Q: What is the target, and what is the starting design?

A: The target is a winged helix-turn-helix domain-containing protein from Micrococcales, possibly just one domain of it. The binder is a nanobody, numbered sequentially along its chain. All structures and binding outcomes here are computed, not measured.

Target: MAEVQTNPVAWETLLDLAAFDGPRHVRLELAVRDAVATGRLPAGAALPPSRLLAASLGVSRWVVTEVYGRLAAEGILDARTGSGTRVAARVGVAAARPEPQPVAP

Starting nanobody: QVQLQESGGGLVQPGGSLRLSCAASGSVSSIIASGWYRQPPGKQREWVATIFSGGRAFYADSVKGRFAISRDNAKNTVYLQMNDLKPEDTAVYYCNAVIRGAVSWGQGTQVTVSS

The two are predicted to dock like this:
Amino acid sequence: MAEVQTNPVAWETLLDLAAFDGPRHVRLELAVRDAVATGRLPAGAALPPSRLLAASLGVSRWVVTEVYGRLAAEGILDARTGSGTRVAARVGVAAARPEPQPVAP
Amino acid sequence: QVQLQESGGGLVQPGGSLRLSCAASGSVSSIIASGWYRQPPGKQREWVATIFSGGRAFYADSVKGRFAISRDNAKNTVYLQMNDLKPEDTAVYYCNAVIRGAVSWGQGTQVTVSS
């Protein structure tokens, strides 16, 4: 019945900047890292182009491109010309830690 | 999940220094970032500094050059070194940790800068 899938129209819900305090670039980076860490953005998941994410979240495009770039430099995201930005494959391996979580969506 | 305990607050004269500590216990491997915030008397809580798990740190403009955030991974402790303290730095200081799907907060430690 209920779906808990990533949805392009729900980017402000998936990347909820209001859940964090601080300047916009810190909060956006926190939101992306949290989404990856929780598996809401699994390995290989596509992130929107920086222009679209900026519009969806009400932040400058410069903020988004800086965050994408920093996370790509750290290997959390994988940015490729023509292929867009995706969650890096290495993160998916790390997210498979054996922690028993009885609740499933 | 993650429990945080701040320490190191106190009374100090202007120009002095304090080091705050934020010790984490519990599911510490899930922490993606830690931060320091402060609530001055009669004001809203404000951001001070954040350190991400890779070690990269960011600071509020009002504290750049005076405060330094660091992490000792062996002790699961985040520090805030506060130098050249000013009366406007007087506040309750809180640490937090961003973990999977949640934010954990410490109980706060009072810092008072007064002559």
């Amino acid at each position: 019945m209920a779906e808990v899938q990533t949805n392009p129209v729900a980017w402000e819900t998936l990347l909820d900047l209001a859940a964090f305090d601080g300047p916009r670039h810190v909060r956006l980076e926190l939101a992306v890292r949290d989404a990856v860490a929780t598996g809401r953005l699994p390995a290989g998941a596509a992130l929107p182009p920086s222009r679209l994410l900026a519009a969806s979240l009400g932040v400058s495009r410069w903020v988004v491109t800086e965050v994408y770039g920093r996370l790509a430099a750290e290997g959390i995201l994988d940015a490729r010309t023509g292929s867009g930005t995706r969650v890096a494959a290495r993160v998916g391996v790390a997210a498979a830690r054996p922690e028993p979580q009885p609740v499933a969506p | 999940q993650v429990q945080l305990q701040e320490s190191g607050g106190g009374l100090v004269q202007p120009g002095g220094s304090l080091r705050l500590s934020c010790a984490a216990s519990g599911s510490v491997s899930s922490i993606i970032a830690s931060g320091w915030y402060r609530q001055p008397p009669g004001k809203q809580r404000e951001w001070v500094a954040t350190i991400f798990s890779g070690g990269r740190a960011f600071y509020a403009d009002s504290v750049k050059g005076r405060f330094a955030i660091s992490r000792d991974n062996a002790k699961n402790t985040v520090y805030l070194q506060m130098n050249d303290l000013k009366p406007e730095d007087t506040a309750v200081y809180y640490c937090n940790a961003v973990i999977r799907g949640a934010v954990s907060w410490g109980q706060g430690t009072q810092v008072t800068v007064s002559s």

Q: How does the nanobody sit?

A: Its framework residues Tyr37, Arg45 and Trp47 meet the target's loop from Asp21 to Pro23. CDR2 lies against the helix carrying target Val26, Glu29, Leu30 and Arg33, and reaches Arg70 and Glu74. Ile32 of CDR1 rests on target Arg33 and Asp34, while CDR3 touches Phe20, Leu30, Asp34 and Ala37.

Q: The first variant changes Ser29 to Lys in CDR1 and Val103 to Tyr in CDR3. Ser29 has no steady contact, and Val103 rests on target Phe20. Is this likely to harm binding?

A: No, it is likely beneficial, and this variant becomes the parent, the design that further mutations build on. Tyr103 keeps Phe20 and adds packing and a backbone hydrogen bond at target Asp21, while Lys29 makes no lasting contact. Elsewhere, binder Ser53 gains a hydrogen bond to target Arg33, and binder Arg100 leaves Ala37. Tyrosine's longer reach may help, but neither mutation is tested alone.

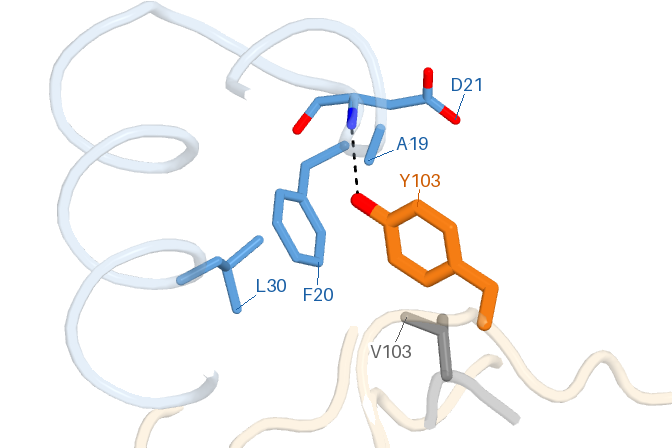
Val103 to Tyr near target Phe20 and Asp21, with the old side chain gray, the new one orange and target residues blue. These views use one predicted model apiece and draw its polar contacts as dashes; the discussion ignores those that don't recur across predictions.

Q: Phe58 in CDR2 lies against target His25, Val26 and Arg70. If Phe58 to Tyr and Tyr103 to Glu were made, would binding suffer?

A: Yes, predicted binding suffers greatly, and no reliable pose emerges. Glutamate would replace a ring beside target Phe20 and bring negative charge near Asp21, but the hydroxyl added at 58 could also be responsible.

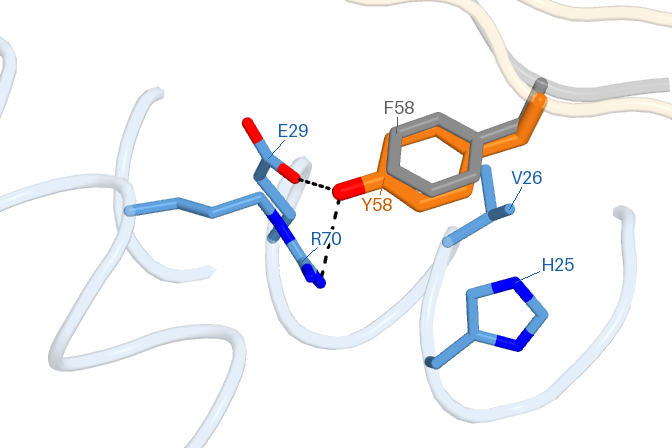
Phe58 to Tyr near target His25, Val26, Glu29 and Arg70.

Q: Does Phe58 to Asp, on its own, improve recognition of the target?

A: Yes, predicted recognition improves, and this is the new parent. Asp58 trades the ring's packing for a salt bridge with target Arg70, which apparently outweighs having the like-charged Glu29 nearby. Binder Tyr37 also gains a hydrogen bond to the backbone of target Asp21, while binder Phe52 loses contact with Val26.

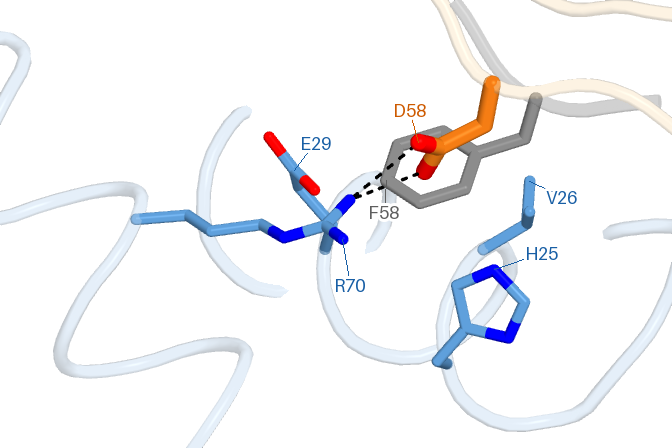
Phe58 to Asp near target His25, Val26, Glu29 and Arg70.

Q: Thr50 in CDR2 sits on target Val26, and Asp58 pairs with Arg70. Does Thr50 to Phe with Asp58 to Gln improve or worsen binding?

A: It worsens predicted binding sharply, leaving the placement uncertain. Phenylalanine may be too bulky against Val26, and neutral glutamine cannot form the salt bridge. Either could account for the loss.

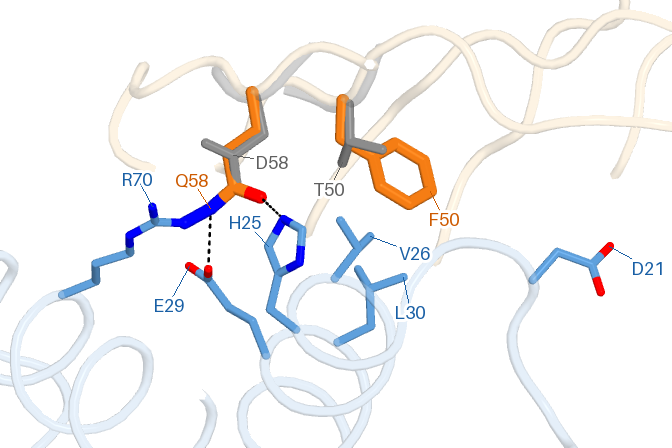
Thr50 to Phe and Asp58 to Gln near target Val26, Glu29 and Arg70.

Q: Arg100 in CDR3 now only grazes target Asp34 and Thr38. Does the nanobody bind better with Arg100 to Thr?

A: No, about the same in the prediction, so the parent stays. The shorter threonine settles against target Ala37 and Thr38, and the variant shows a salt bridge from binder Arg45 to target Asp21. These contacts bring no clear gain.

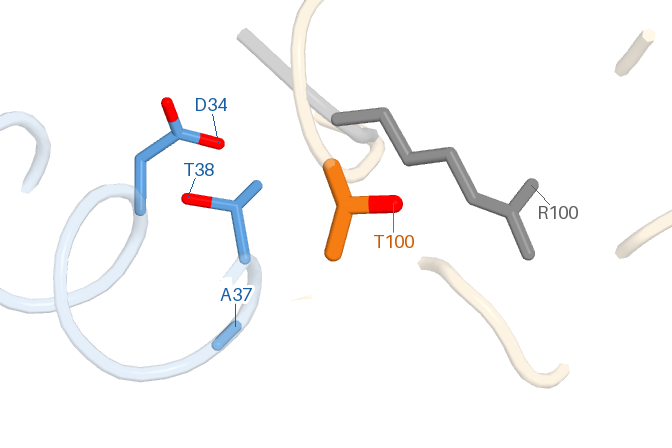
Arg100 to Thr near target Asp34, Ala37 and Thr38.

Q: Asp58 holds target Arg70, while Tyr103 by now only brushes target Ala19 and Asp21. Is Asp58 to Tyr with Tyr103 to Pro likely to be harmful?

A: Yes, likely very harmful. Tyr58 lies against target His25, Val26 and Arg70 and hydrogen-bonds to Glu29 and Arg70, but the salt bridge is gone, as is binder Ser53's bond to Arg33. Pro103 makes the same faint contacts as before, though its rigid backbone may distort CDR3. More contacts need not mean a better design.

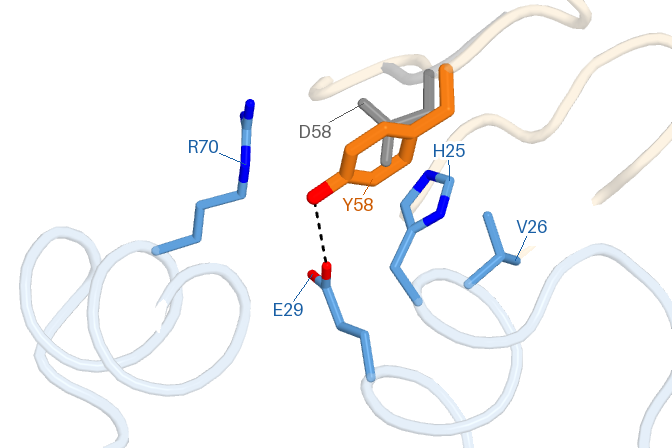
Asp58 to Tyr near target His25, Val26, Glu29 and Arg70.

Q: If Arg100, at the fringe of target Asp34 and Thr38, were changed to His, would binding suffer?

A: No, it is expected to hold steady, and the parent is unchanged. Histidine skims the same two residues. With threonine also tolerated, arginine's charge seems to contribute little here.

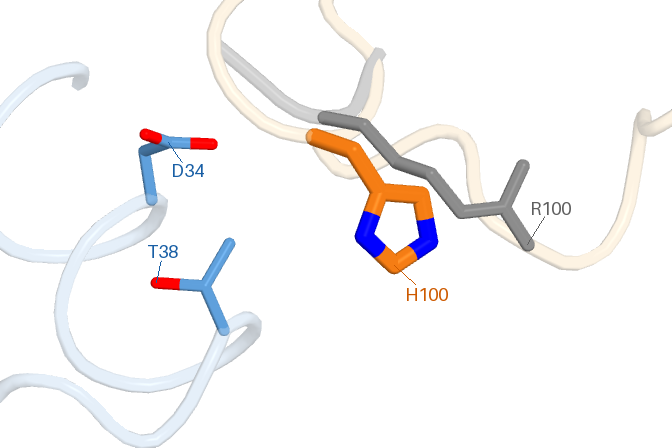
Arg100 to His near target Asp34 and Thr38.

Q: Phe52 in CDR2 presses against target Glu29, Leu30 and Arg33. Does Phe52 to Leu improve recognition?

A: No, predicted recognition is far worse, with no dependable pose. Leucine is also hydrophobic, so that property alone seems insufficient. A broad, flat ring probably covers Leu30 and the carbon stems of Glu29 and Arg33 better than a branched chain can.

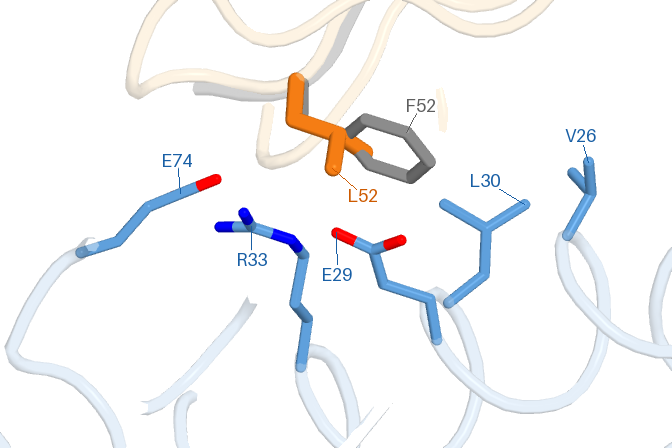
Phe52 to Leu near target Glu29, Leu30 and Arg33.

Q: Does Phe52 to Asn with Asp58 to Tyr, changing that same ring and the partner of target Arg70, improve or worsen binding?

A: It worsens predicted binding greatly, and the complex cannot be modelled with confidence. Both the ring and the salt bridge are removed, so the blame cannot be divided.

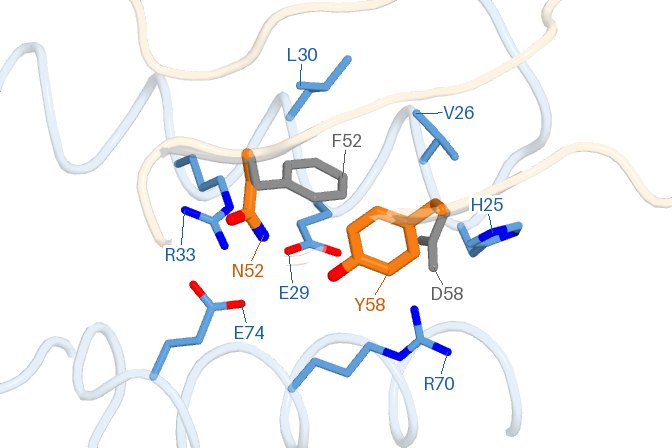
Phe52 to Asn and Asp58 to Tyr, laid onto the parent's pose, near target Glu29, Leu30, Arg33 and Arg70.

Q: Arg100 and Tyr103 both make only glancing contacts, the first with target Asp34 and Thr38, the second with Ala19 and Asp21. Does the nanobody bind better with Arg100 to Thr plus Tyr103 to Val?

A: Yes, predicted binding is better, and both mutations enter the parent. Thr100 rests on target Ala37 and Thr38, and Val103, the original residue, lightly touches Ala19 and Phe20. Since Thr100 alone is neutral, valine seems to matter, by itself or in combination. Its slight contacts do not explain why.

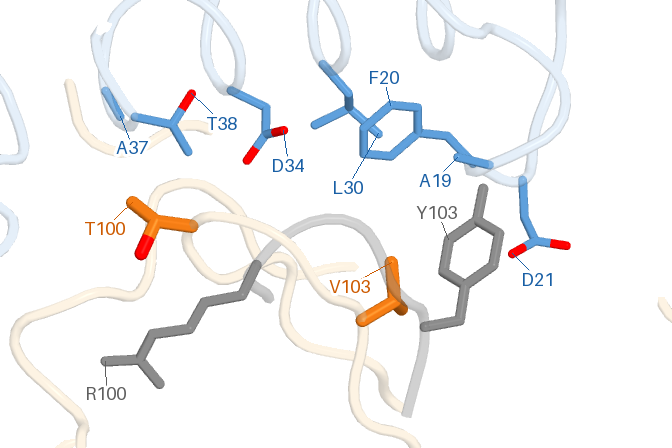
Arg100 to Thr and Tyr103 to Val near target Ala19, Phe20, Ala37 and Thr38.

Q: Ser53 in CDR2 hydrogen-bonds to target Arg33. Is Ser53 to Asn likely to be harmful?

A: No, it is likely neutral, and the parent keeps serine. Asn53 loses the hydrogen bond and only brushes target Arg33 and Glu74, which suggests the bond is dispensable.

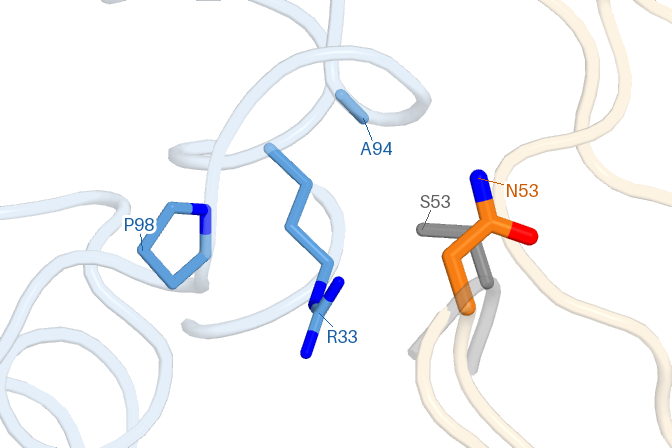
Ser53 to Asn near target Arg33 and Ala94.

Q: Arg56 in CDR2 forms salt bridges with target Glu29 and Glu74 and lies against Arg70, close to the positive charges of that residue and Arg33. If Arg56 to Ile were made, would binding suffer?

A: Yes, predicted binding suffers. Ile56 hardly reaches target Arg70 and Glu74. Both salt bridges vanish, along with the one from binder Asp58 to Arg70, suggesting that these charges work as a network.

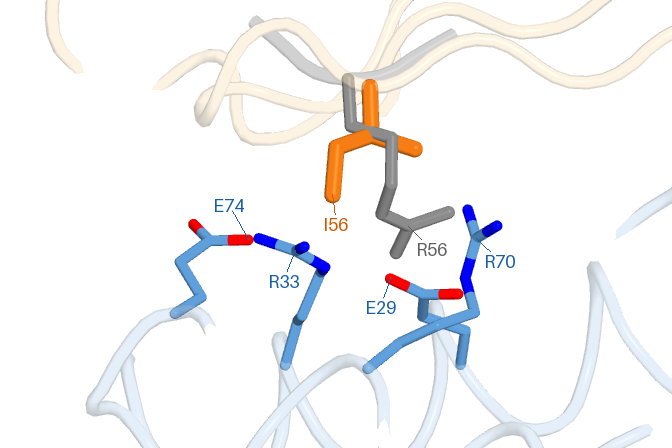
Arg56 to Ile near target Glu29, Arg33, Arg70 and Glu74.

Q: Does Arg56 to Lys, at that same site between the target's glutamates, improve recognition?

A: No, predicted recognition worsens. Lysine keeps the charge but forms neither salt bridge, merely grazing target Arg70, Ala73 and Glu74. Arginine's longer reach and forked tip probably let it span two carboxylates.

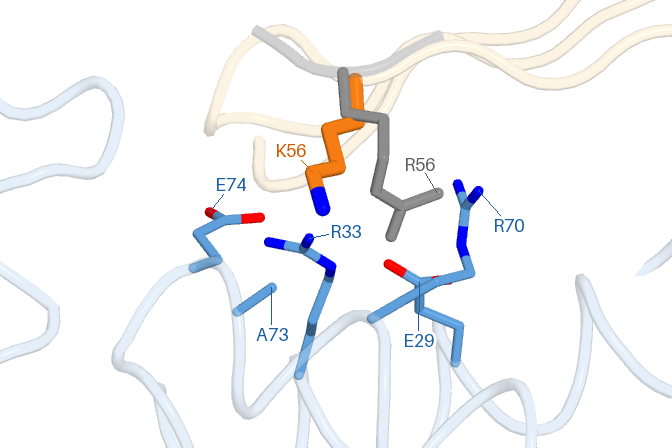
Arg56 to Lys near target Glu29, Arg70, Ala73 and Glu74.

Q: Back at the ring on target Glu29, Leu30 and Arg33, does Phe52 to Lys improve or worsen binding?

A: It worsens predicted binding by a wide margin. Lys52 still lies along Glu29 and Arg33 and even forms a salt bridge with Glu29, but it loses Leu30 and brings positive charge near target Arg70. As with leucine, the missing ring is the likely cost.

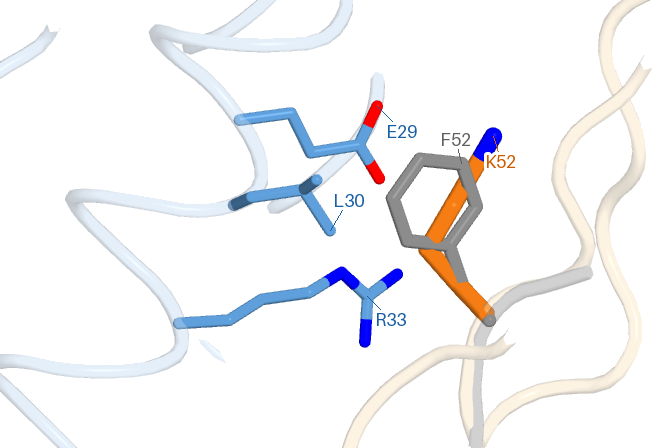
Phe52 to Lys near target Glu29, Leu30 and Arg33.

Q: Thr50 rests on target Val26, and Val103 just reaches Ala19 and Phe20. Does the nanobody bind better with Thr50 to Gln and Val103 to Leu?

A: No, far worse in the prediction, with no settled pose. As in the variant with Phe50, a larger side chain may crowd Val26, but both variants carry a second mutation, so this remains uncertain.

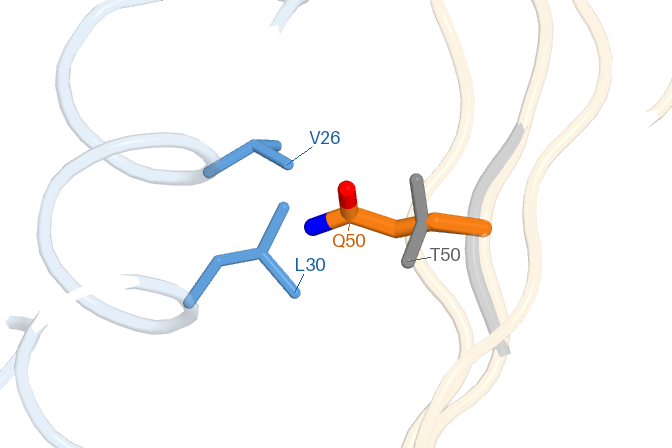
Thr50 to Gln, laid onto the parent's pose, near target Val26 and Leu30.

Q: Phe52 and Ser53 both contact target Arg33, and the ring also covers Glu29 and Leu30. Is Phe52 to Asn with Ser53 to Glu likely to be harmful?

A: Yes, likely very harmful, and no trustworthy pose is found. Glutamate could in principle pair with Arg33, but its own effect is unknown. Given the other replacements at 52, losing the ring may be explanation enough.

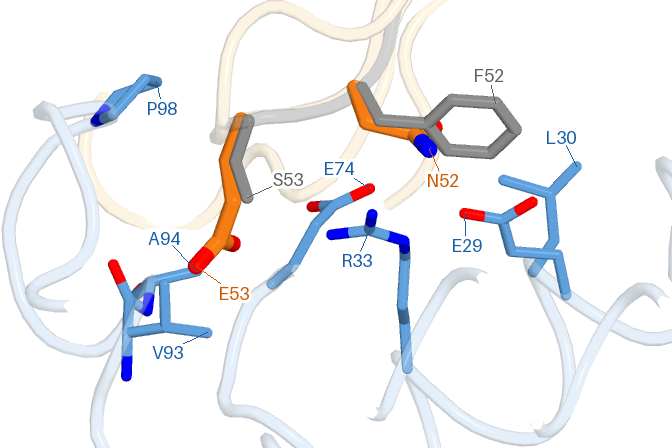
Phe52 to Asn and Ser53 to Glu, laid onto the parent's pose, near target Glu29, Leu30 and Arg33.

Q: Which design is best overall?

A: The parent carrying Ser29 to Lys, Phe58 to Asp and Arg100 to Thr, with valine restored at 103. It is predicted to bind far better than the start, and its interface is modelled with confidence.

Final nanobody: QVQLQESGGGLVQPGGSLRLSCAASGSVKSIIASGWYRQPPGKQREWVATIFSGGRADYADSVKGRFAISRDNAKNTVYLQMNDLKPEDTAVYYCNAVITGAVSWGQGTQVTVSS

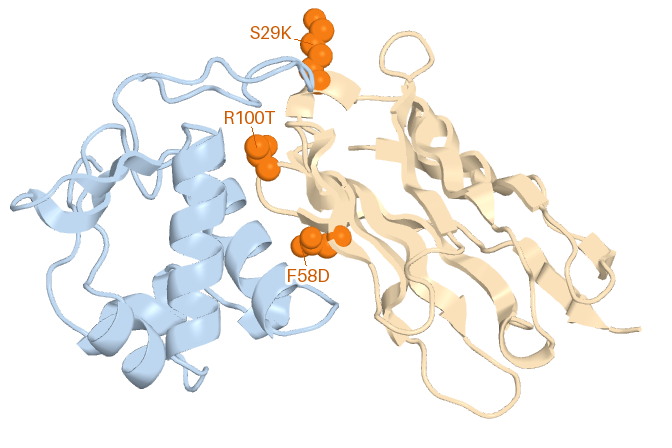
The whole final complex, with the target pale blue, the binder pale orange and side chains that differ from the start as orange spheres.

Q: What does this target want from a binder?

A: The predictions favor three CDR2 side chains: a phenylalanine at 52 over target Glu29, Leu30 and Arg33, an arginine at 56 bridging Glu29 and Glu74, and an aspartate at 58 paired with Arg70. Less certainly, they favor a small threonine at 50 against target Val26, and Thr100 together with Val103 in CDR3. Binder positions 53 and 100 tolerate some change, and Lys29 has no demonstrated role.

The framework's Tyr37, Arg45, Trp47 and Trp105 hold the target's Asp21 loop, while binder Ile32, Val98 and Gly101 also contact the target, though none of these is varied.

The predictions argue against removing the ring at 52 or replacing Arg56, even with lysine. Larger residues at 50, tyrosine or glutamine at 58, and glutamate, proline or leucine at 103 also call for caution, although each appears only alongside another mutation.